Changing a minibinder against 3-hydroxyacyl-[acyl-carrier-protein] dehydratase

The target was a 3-hydroxyacyl-[acyl-carrier-protein] dehydratase from Actinomycetes, or possibly one domain of it. Its binding site combined an exposed strand, one face of a helix and the neighbouring loops.

Target sequence: MSAVPAAIRAEVSVRPDDPVFAGHYPGFPILPGLFLLEYVHTTTGIEALPTAVDRVKFVRPVYPGDQVVLDIGFSRDGDEVRCDATASVDADVVAEFRLRYPEGAK

Starting minibinder, 67 residues: MKILYPKYLYKLLFGGDFIPESKPLPVPEGEEFSIRRVPSPENDPNSAMLEVRFSDGRVHYYLARKR

Here is the predicted structure of the unmutated complex.
């Protein structure tokens, strides 16, 4: 069995000019959170697709210009690899994620 | 806001470019949910379905068609 990947800490700037902000759904704060989920997956460096997203929680909105710190940890869940990620802005948790990857994912 | 974020969920979970047929997922702050692939109707290889399950027991199914 492969060892789980090492924990990762990364920073992501939420660019004010990101095309994601061209949307017209005021009051839908989950849109920045869903982009954070993609950033989490990209940051893991795992080429395999997740088999599921077992947990998503949006604690508060992320705004254009925020600096988001991603703290990503890995553990084994049966035959699969579990990825737990916390997103923070100014040390305040803004989102929490859990992704599940297939056995041997790299 | 457009249907943009369902596109990212389909890319993440199905690895493809899909055209969502559903509105974006409105989720209040503090709500916890999970997302998983589920079989599409009739096992159609040109469609993809996601199940979104909330901690209070609500379940939503979202369908998209392969581009």
């Amino acid at each position: 069995m492969s060892a789980v990947p090492a924990a990762i800490r990364a920073e992501v700037s939420v660019r004010p000019d990101d095309p994601v902000f061209a949307g017209h759904y005021p009051g839908f704060p989950i849109l920045p959170g869903l982009f954070l989920l993609e950033y989490v997956h990209t940051t893991t460096g795992i080429e395999a697709l997740p088999t599921a997203v077992d947990r998503v929680k949006f604690v508060r909105p992320v705004y254009p210009g925020d600096q988001v710190v991603l703290d990503i940890g890995f553990s084994r869940d049966g035959d699969e690899v579990r990825c737990d990620a916390t997103a923070s802005v100014d040390a305040d948790v803004v989102a929490e994620f859990r992704l599940r990857y297939p056995e041997g994912a790299k | 806001m457009k249907i943009l974020y369902p596109k990212y969920l389909y890319k993440l979970l199905f690895g493809g470019d899909f055209i969502p047929e559903s509105k974006p997922l409105p989720v209040p702050e503090g709500e916890e949910f999970s997302i998983r692939r589920v079989p599409s109707p009739e096992n159609d290889p040109n469609s993809a379905m996601l199940e979104v399950r909330f901690s209070d027991g609500r379940v939503h199914y979202y369908l998209a068609r392969k581009r």

At the start, binder Gly30, Phe33 and Ile35 made backbone hydrogen bonds to target Phe58, Val56 and Val53, respectively. The binder's first helix laid Tyr8, Leu9, Leu12 and Leu13 across the largely hydrophobic surface alongside. All structures and binding effects described here, however believable, were computed rather than measured.

The first variant, Y5F/L25V, left computed binding about the same. Binder Phe5 settled against target His24 and Pro32, whereas tyrosine had only grazed target Leu34, and position 25 stayed off the interface. Binder Arg37 lost its hold on target Pro50 and Thr51, perhaps offsetting the new packing. The starting sequence remained the working design.

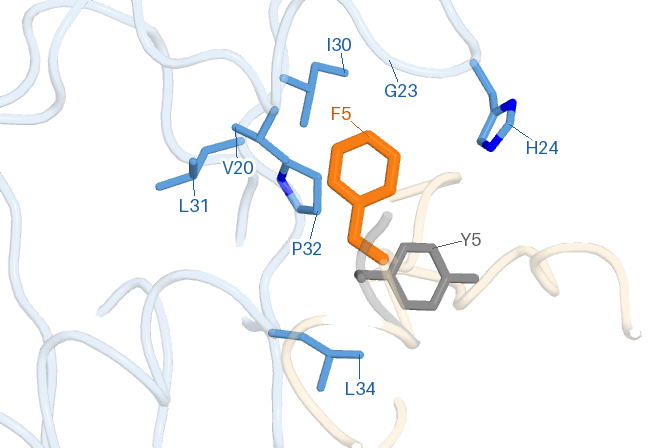
Y5F near target His24 and Pro32, with the old side chain gray, the new one orange and target residues blue. These views use one predicted model apiece and draw its polar contacts as dashes; the text counts only contacts that most of the models share.

L12Y/L25M/E31Y ranked worse. Binder Leu12 had nestled against target Leu37, His41 and Pro50, while the other changed residues made little or no contact. Tyrosine may have been too bulky there, but the variant could not be placed reliably, so its contacts were unknown.

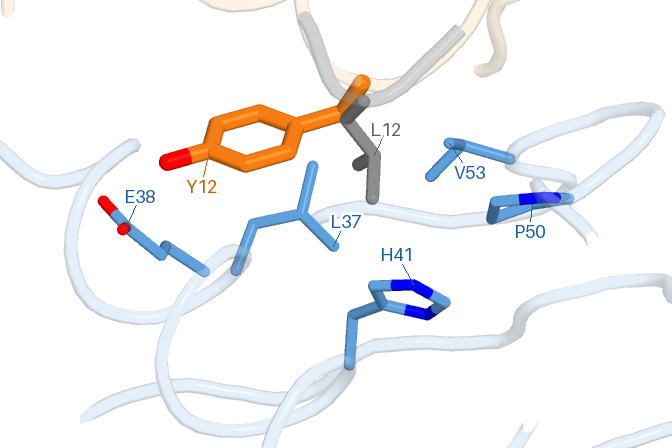
L12Y beside target Leu37, His41 and Pro50.

L13Y/E29R was also a poorer predicted binder. Binder Leu13 had rested on target Pro50 and Ala52, and binder Glu29 on target Pro61. The new complex was too uncertain to show whether the larger ring or the reversed charge mattered.

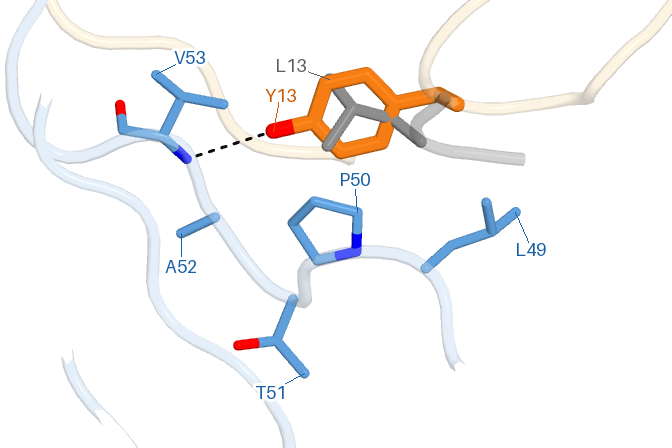
L13Y beside target Pro50 and Ala52.

With K2N/E21L, predicted affinity was far higher. Lys2, in the binder's first strand, had made no lasting contact, but Asn2 hydrogen-bonded to the backbone of target Gly33 and lay against target Phe58. A short, neutral amide can satisfy a backbone group without burying a charge. Position 21 stayed off the target, making Asn2 the likelier cause, although neither change was tested alone. This variant became the working design.

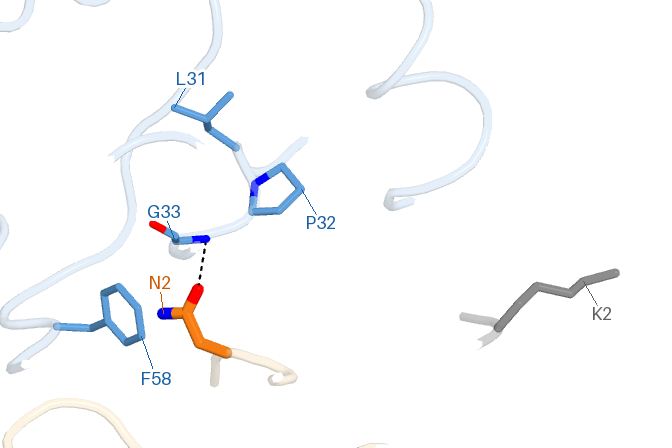
K2N near target Gly33 and Phe58, with the old binder laid onto the new pose.

Computed binding went down sharply with L12W/L13H/I35L. Binder Trp12 reached target Val53 but gave up target His41, and His13 made only glancing contact, as Leu13 had in the working design. Binder Leu35 kept the backbone bond to target Val53 and added packing there. The large indole or the polar histidine may have seated the helix less well.

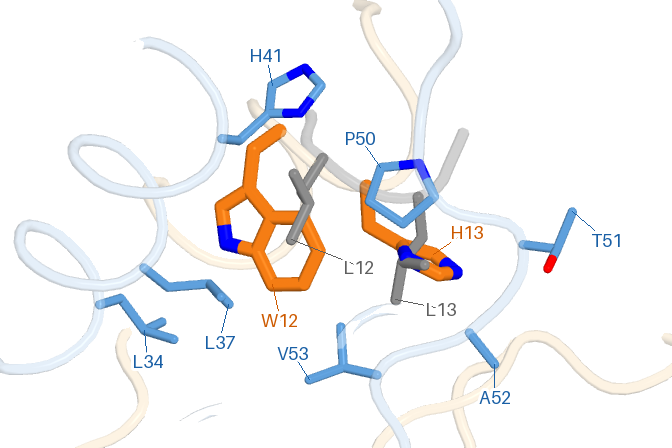
L12W and L13H near target Leu37, His41, Pro50 and Val53.

E29Q/E32D/R36F ranked far worse. Binder Glu32 had formed a salt bridge with target Arg55, which the shorter Asp32 only brushed. Binder Gln29 gained a bond to the backbone of target Val59 but left target Phe58 and Arg60, while binder Phe36 leaned on target Ala52. Those gains apparently could not cover the losses, which included the bond from binder Asn2.

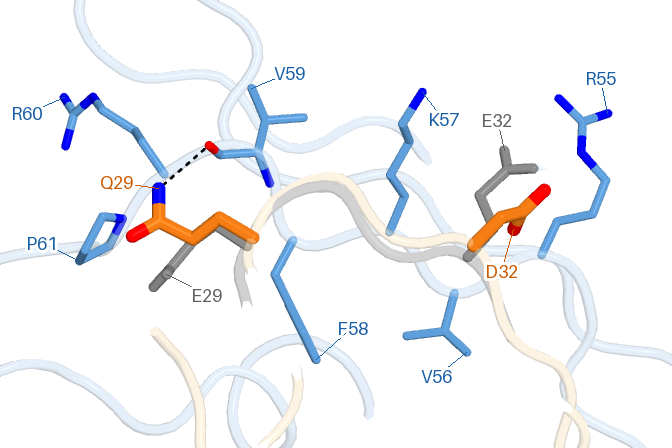
E29Q and E32D along the target stretch from Arg55 to Pro61.

Y5T/F33A/R36D gave a much poorer predicted binder. Binder Ala33 kept the backbone bond to target Val56 but lost the ring that had covered target Val56 and Phe58. Binder Asp36 brought a negative charge near target Asp54, and binder Thr5 traded packing on target His24 for a hydrogen bond. Lost hydrophobic contact and charge repulsion were both plausible costs.

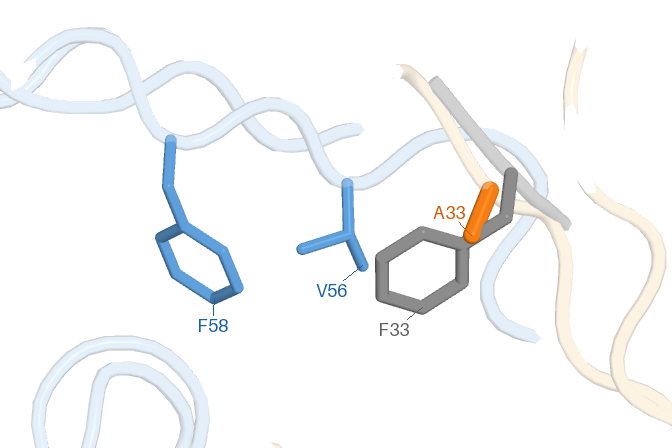
F33A opposite target Val56 and Phe58.

G15A/E31Q/F33M ranked about level with the working design and was not carried forward. Binder Met33 preserved both the backbone bond and the packing on target Val56 and Phe58, suggesting that a sizeable hydrophobic side chain could serve without being aromatic. Binder positions 15 and 31 stayed at the fringe of the interface.

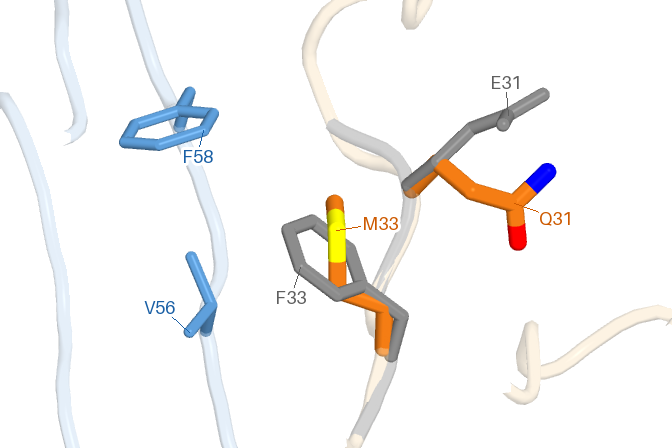
F33M and E31Q near target Val56 and Phe58.

Predicted affinity was much lower for G30A/E32D. Binder Ala30 lost the backbone bond that glycine had made to target Phe58, possibly because the loop needed a shape that glycine adopts more easily. Binder Asp32 kept the salt bridge to target Arg55 this time but no longer lay against target Lys57, so the bridge alone did not preserve the ranking.

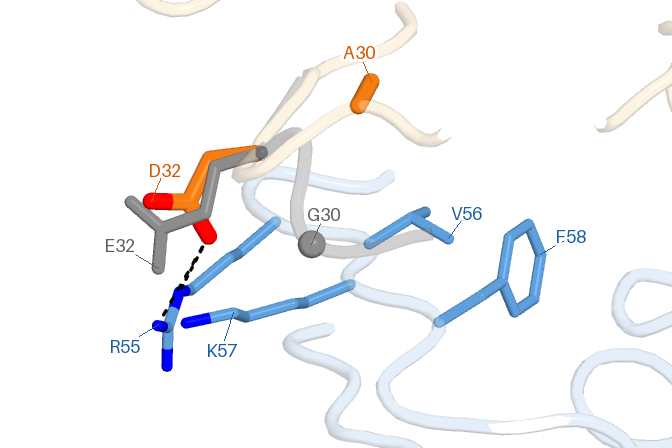
E32D and G30A beside target Arg55, Lys57 and Phe58.

K11M/F14W/R37A sent computed binding steeply down. Binder Met11 could not replace lysine's salt bridge with target Glu38, and binder Ala37 lost arginine's hydrogen bonds to the backbone of target Pro50 and Thr51. Either polar loss could have mattered. Binder Trp14, like phenylalanine, merely skimmed target Leu49.

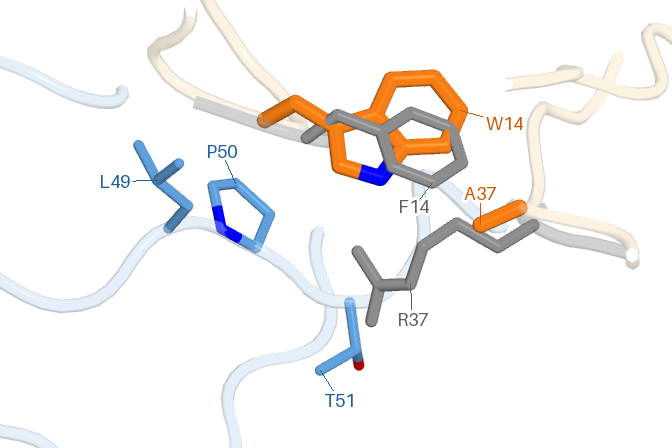
R37A and F14W near target Leu49, Pro50 and Thr51.

Y5V/R37Q ranked much worse as well. Binder Gln37 made no stable contact, suggesting that glutamine, though a hydrogen-bond donor, lacked the reach to engage target Pro50 and Thr51. Binder Val5 sat on target Pro32, whereas tyrosine had sat on target His24.

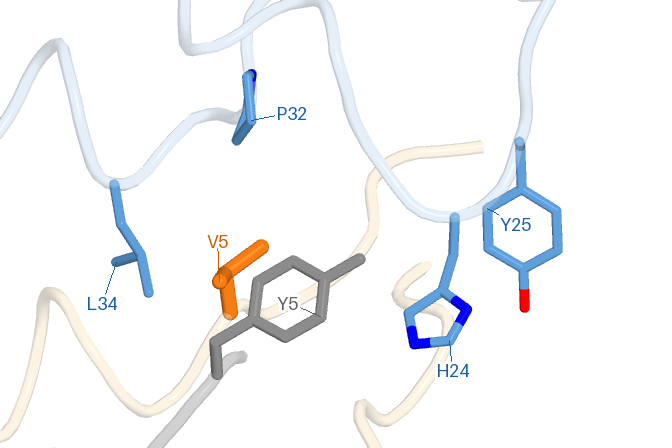
Y5V near target His24 and Pro32.

Y5F/L12P was a far poorer predicted binder. Binder Phe5 stayed on target His24, but binder Pro12 held only target Leu37, losing His41 and Pro50. Proline disrupts helical hydrogen bonding, and Y5F had appeared in a neutral variant, so L12P was the stronger suspect.

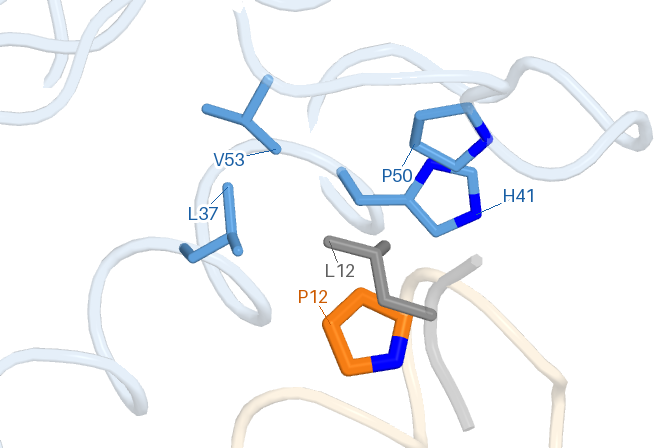
L12P beside target Leu37, His41 and Pro50.

After I3N/Y8A, predicted affinity was far lower. Binder Tyr8 had covered target Leu34 and Phe35, whereas Ala8 just grazed target Glu38, probably leaving that hydrophobic patch exposed. Binder position 3 had little contact either way, although asparagine could have unsettled its strand.

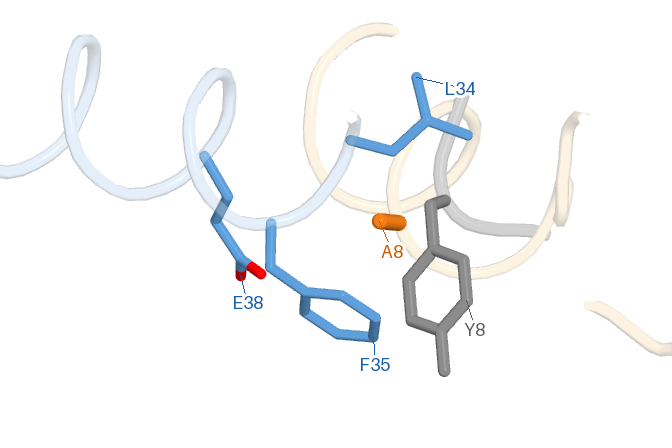
Y8A opposite target Leu34, Phe35 and Glu38.

L9F/I35M/R37L ranked far worse. Binder Phe9 added contact with target Leu37, and binder Met35 with target Val53, but the leucine replacing binder Arg37 lost touch with the target. Extra hydrophobic packing apparently did not repay the missing hydrogen bonds, including that of binder Asn2.

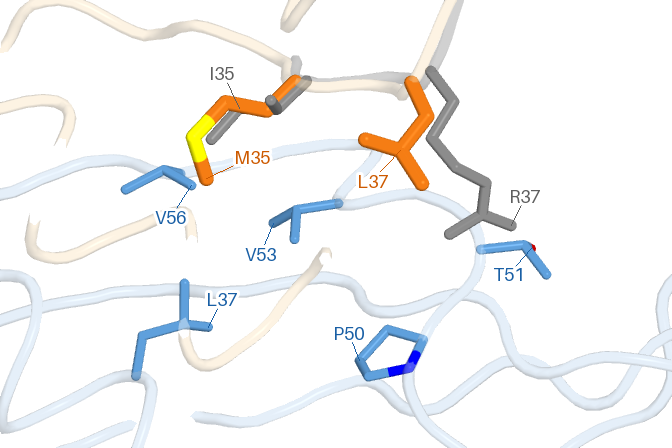
I35M and R37L near target Pro50, Thr51 and Val53.

Computed binding fell a long way with L12V/R37Q. Binder Val12 retained leucine's partners and added target Glu38, while binder Gln37 again failed to engage target Pro50 and Thr51. The contacts pointed to the lost arginine, though valine's poor fit to helices might have contributed.

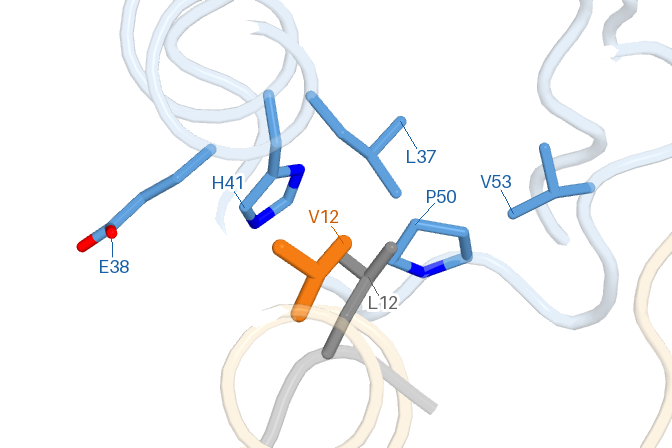
L12V among target Leu37, Glu38, His41 and Pro50.

I3V/Y5F/E32F made a much poorer predicted binder. Binder Phe32 lay across target Arg55, Lys57 and Glu96 but could form no salt bridge, and binder Asn2 lost its hydrogen bond. These losses seemingly outweighed the broader packing of binder Phe5 on target His24, Tyr25 and Pro32. Binder position 3 remained peripheral.

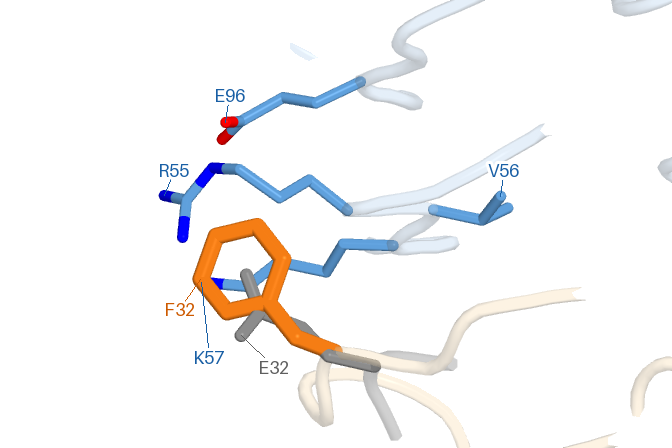
E32F beside target Arg55, Lys57 and Glu96.

For I3M/E32Q, predicted affinity was lower. Binder Gln32 still touched target Arg55, but without the salt bridge or the contact with target Lys57. Binder Met3 was as marginal as isoleucine. Glutamate's attraction to target Arg55 thus seemed worth its nearness to the negatively charged target Glu96.

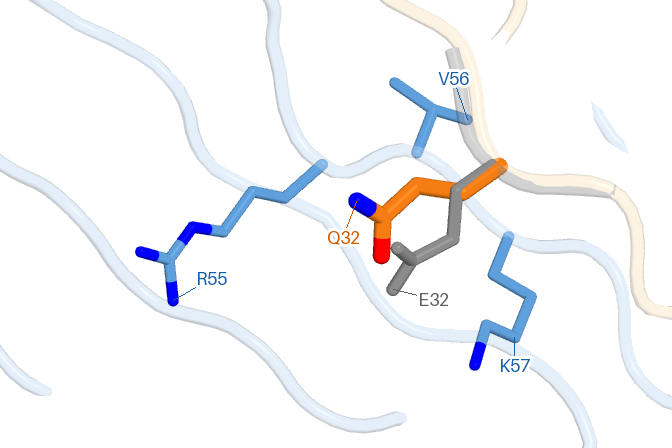
E32Q beside target Arg55 and Lys57.

Y8R/P28E/Y62F ranked better. Binder Arg8 kept tyrosine's packing on target Leu34 and Phe35 and took over the salt bridge to target Glu38 from binder Lys11. Arginine's hydrocarbon stem and charged tip plausibly suited a greasy patch bordered by an acid. Binder Val27 also gained contact with target Phe58. Binder positions 28 and 62 stayed off the target but could have acted indirectly, so the credit could not be divided. All three changes entered the working design.

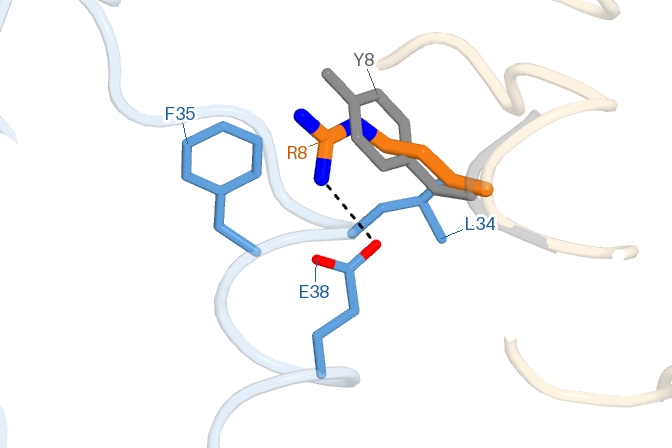
Y8R opposite target Leu34, Phe35 and Glu38.

With N2M/F14I/R37L, computed binding went down greatly. Binder Met2 rested on target Phe58 and Pro61 but lost the bond to target Gly33, and leucine at binder position 37 again made no lasting contact. Binder Ile14 only brushed target Leu49, as before. Removing polar anchors at both ends of the site was the likely cost, and the changes were discarded.

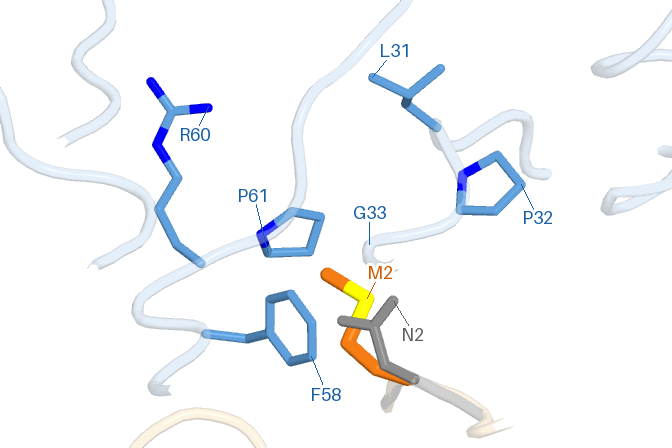
N2M near target Gly33, Phe58 and Pro61.

The best design overall carried K2N/Y8R/E21L/P28E/Y62F. It ranked far better than the start, and its interface was predicted with confidence.

Final sequence: MNILYPKRLYKLLFGGDFIPLSKPLPVEEGEEFSIRRVPSPENDPNSAMLEVRFSDGRVHYFLARKR

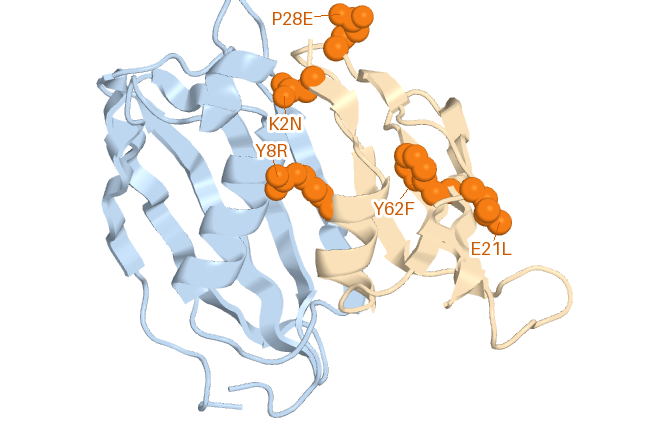
The whole final complex, with the target pale blue, the binder pale orange and side chains that differ from the start as orange spheres.

The predictions favored a binder that paired its backbone with the target strand from Val53 to Phe58, using glycine at position 30 and a large hydrophobic residue, phenylalanine or methionine, at 33. On the binder helix they favored leucine at 12, against target Leu37, His41 and Pro50, and a side chain at 8 long enough to cover target Leu34 and Phe35, with arginine also reaching target Glu38.

Around that core they favored specific polar anchors: binder Asn2 for the backbone of target Gly33, binder Glu32 for target Arg55, and binder Arg37 for the backbone of target Pro50 and Thr51. Because changes came in groups, these preferences remained inferences; every variant replacing Arg37 ranked far worse, yet one that kept it lost its contacts at no net cost. The predictions argued against aromatic rings or proline at binder position 12, alanine at 8, 30 or 33, an acid beside target Asp54, and trading polar anchors for more hydrophobic packing.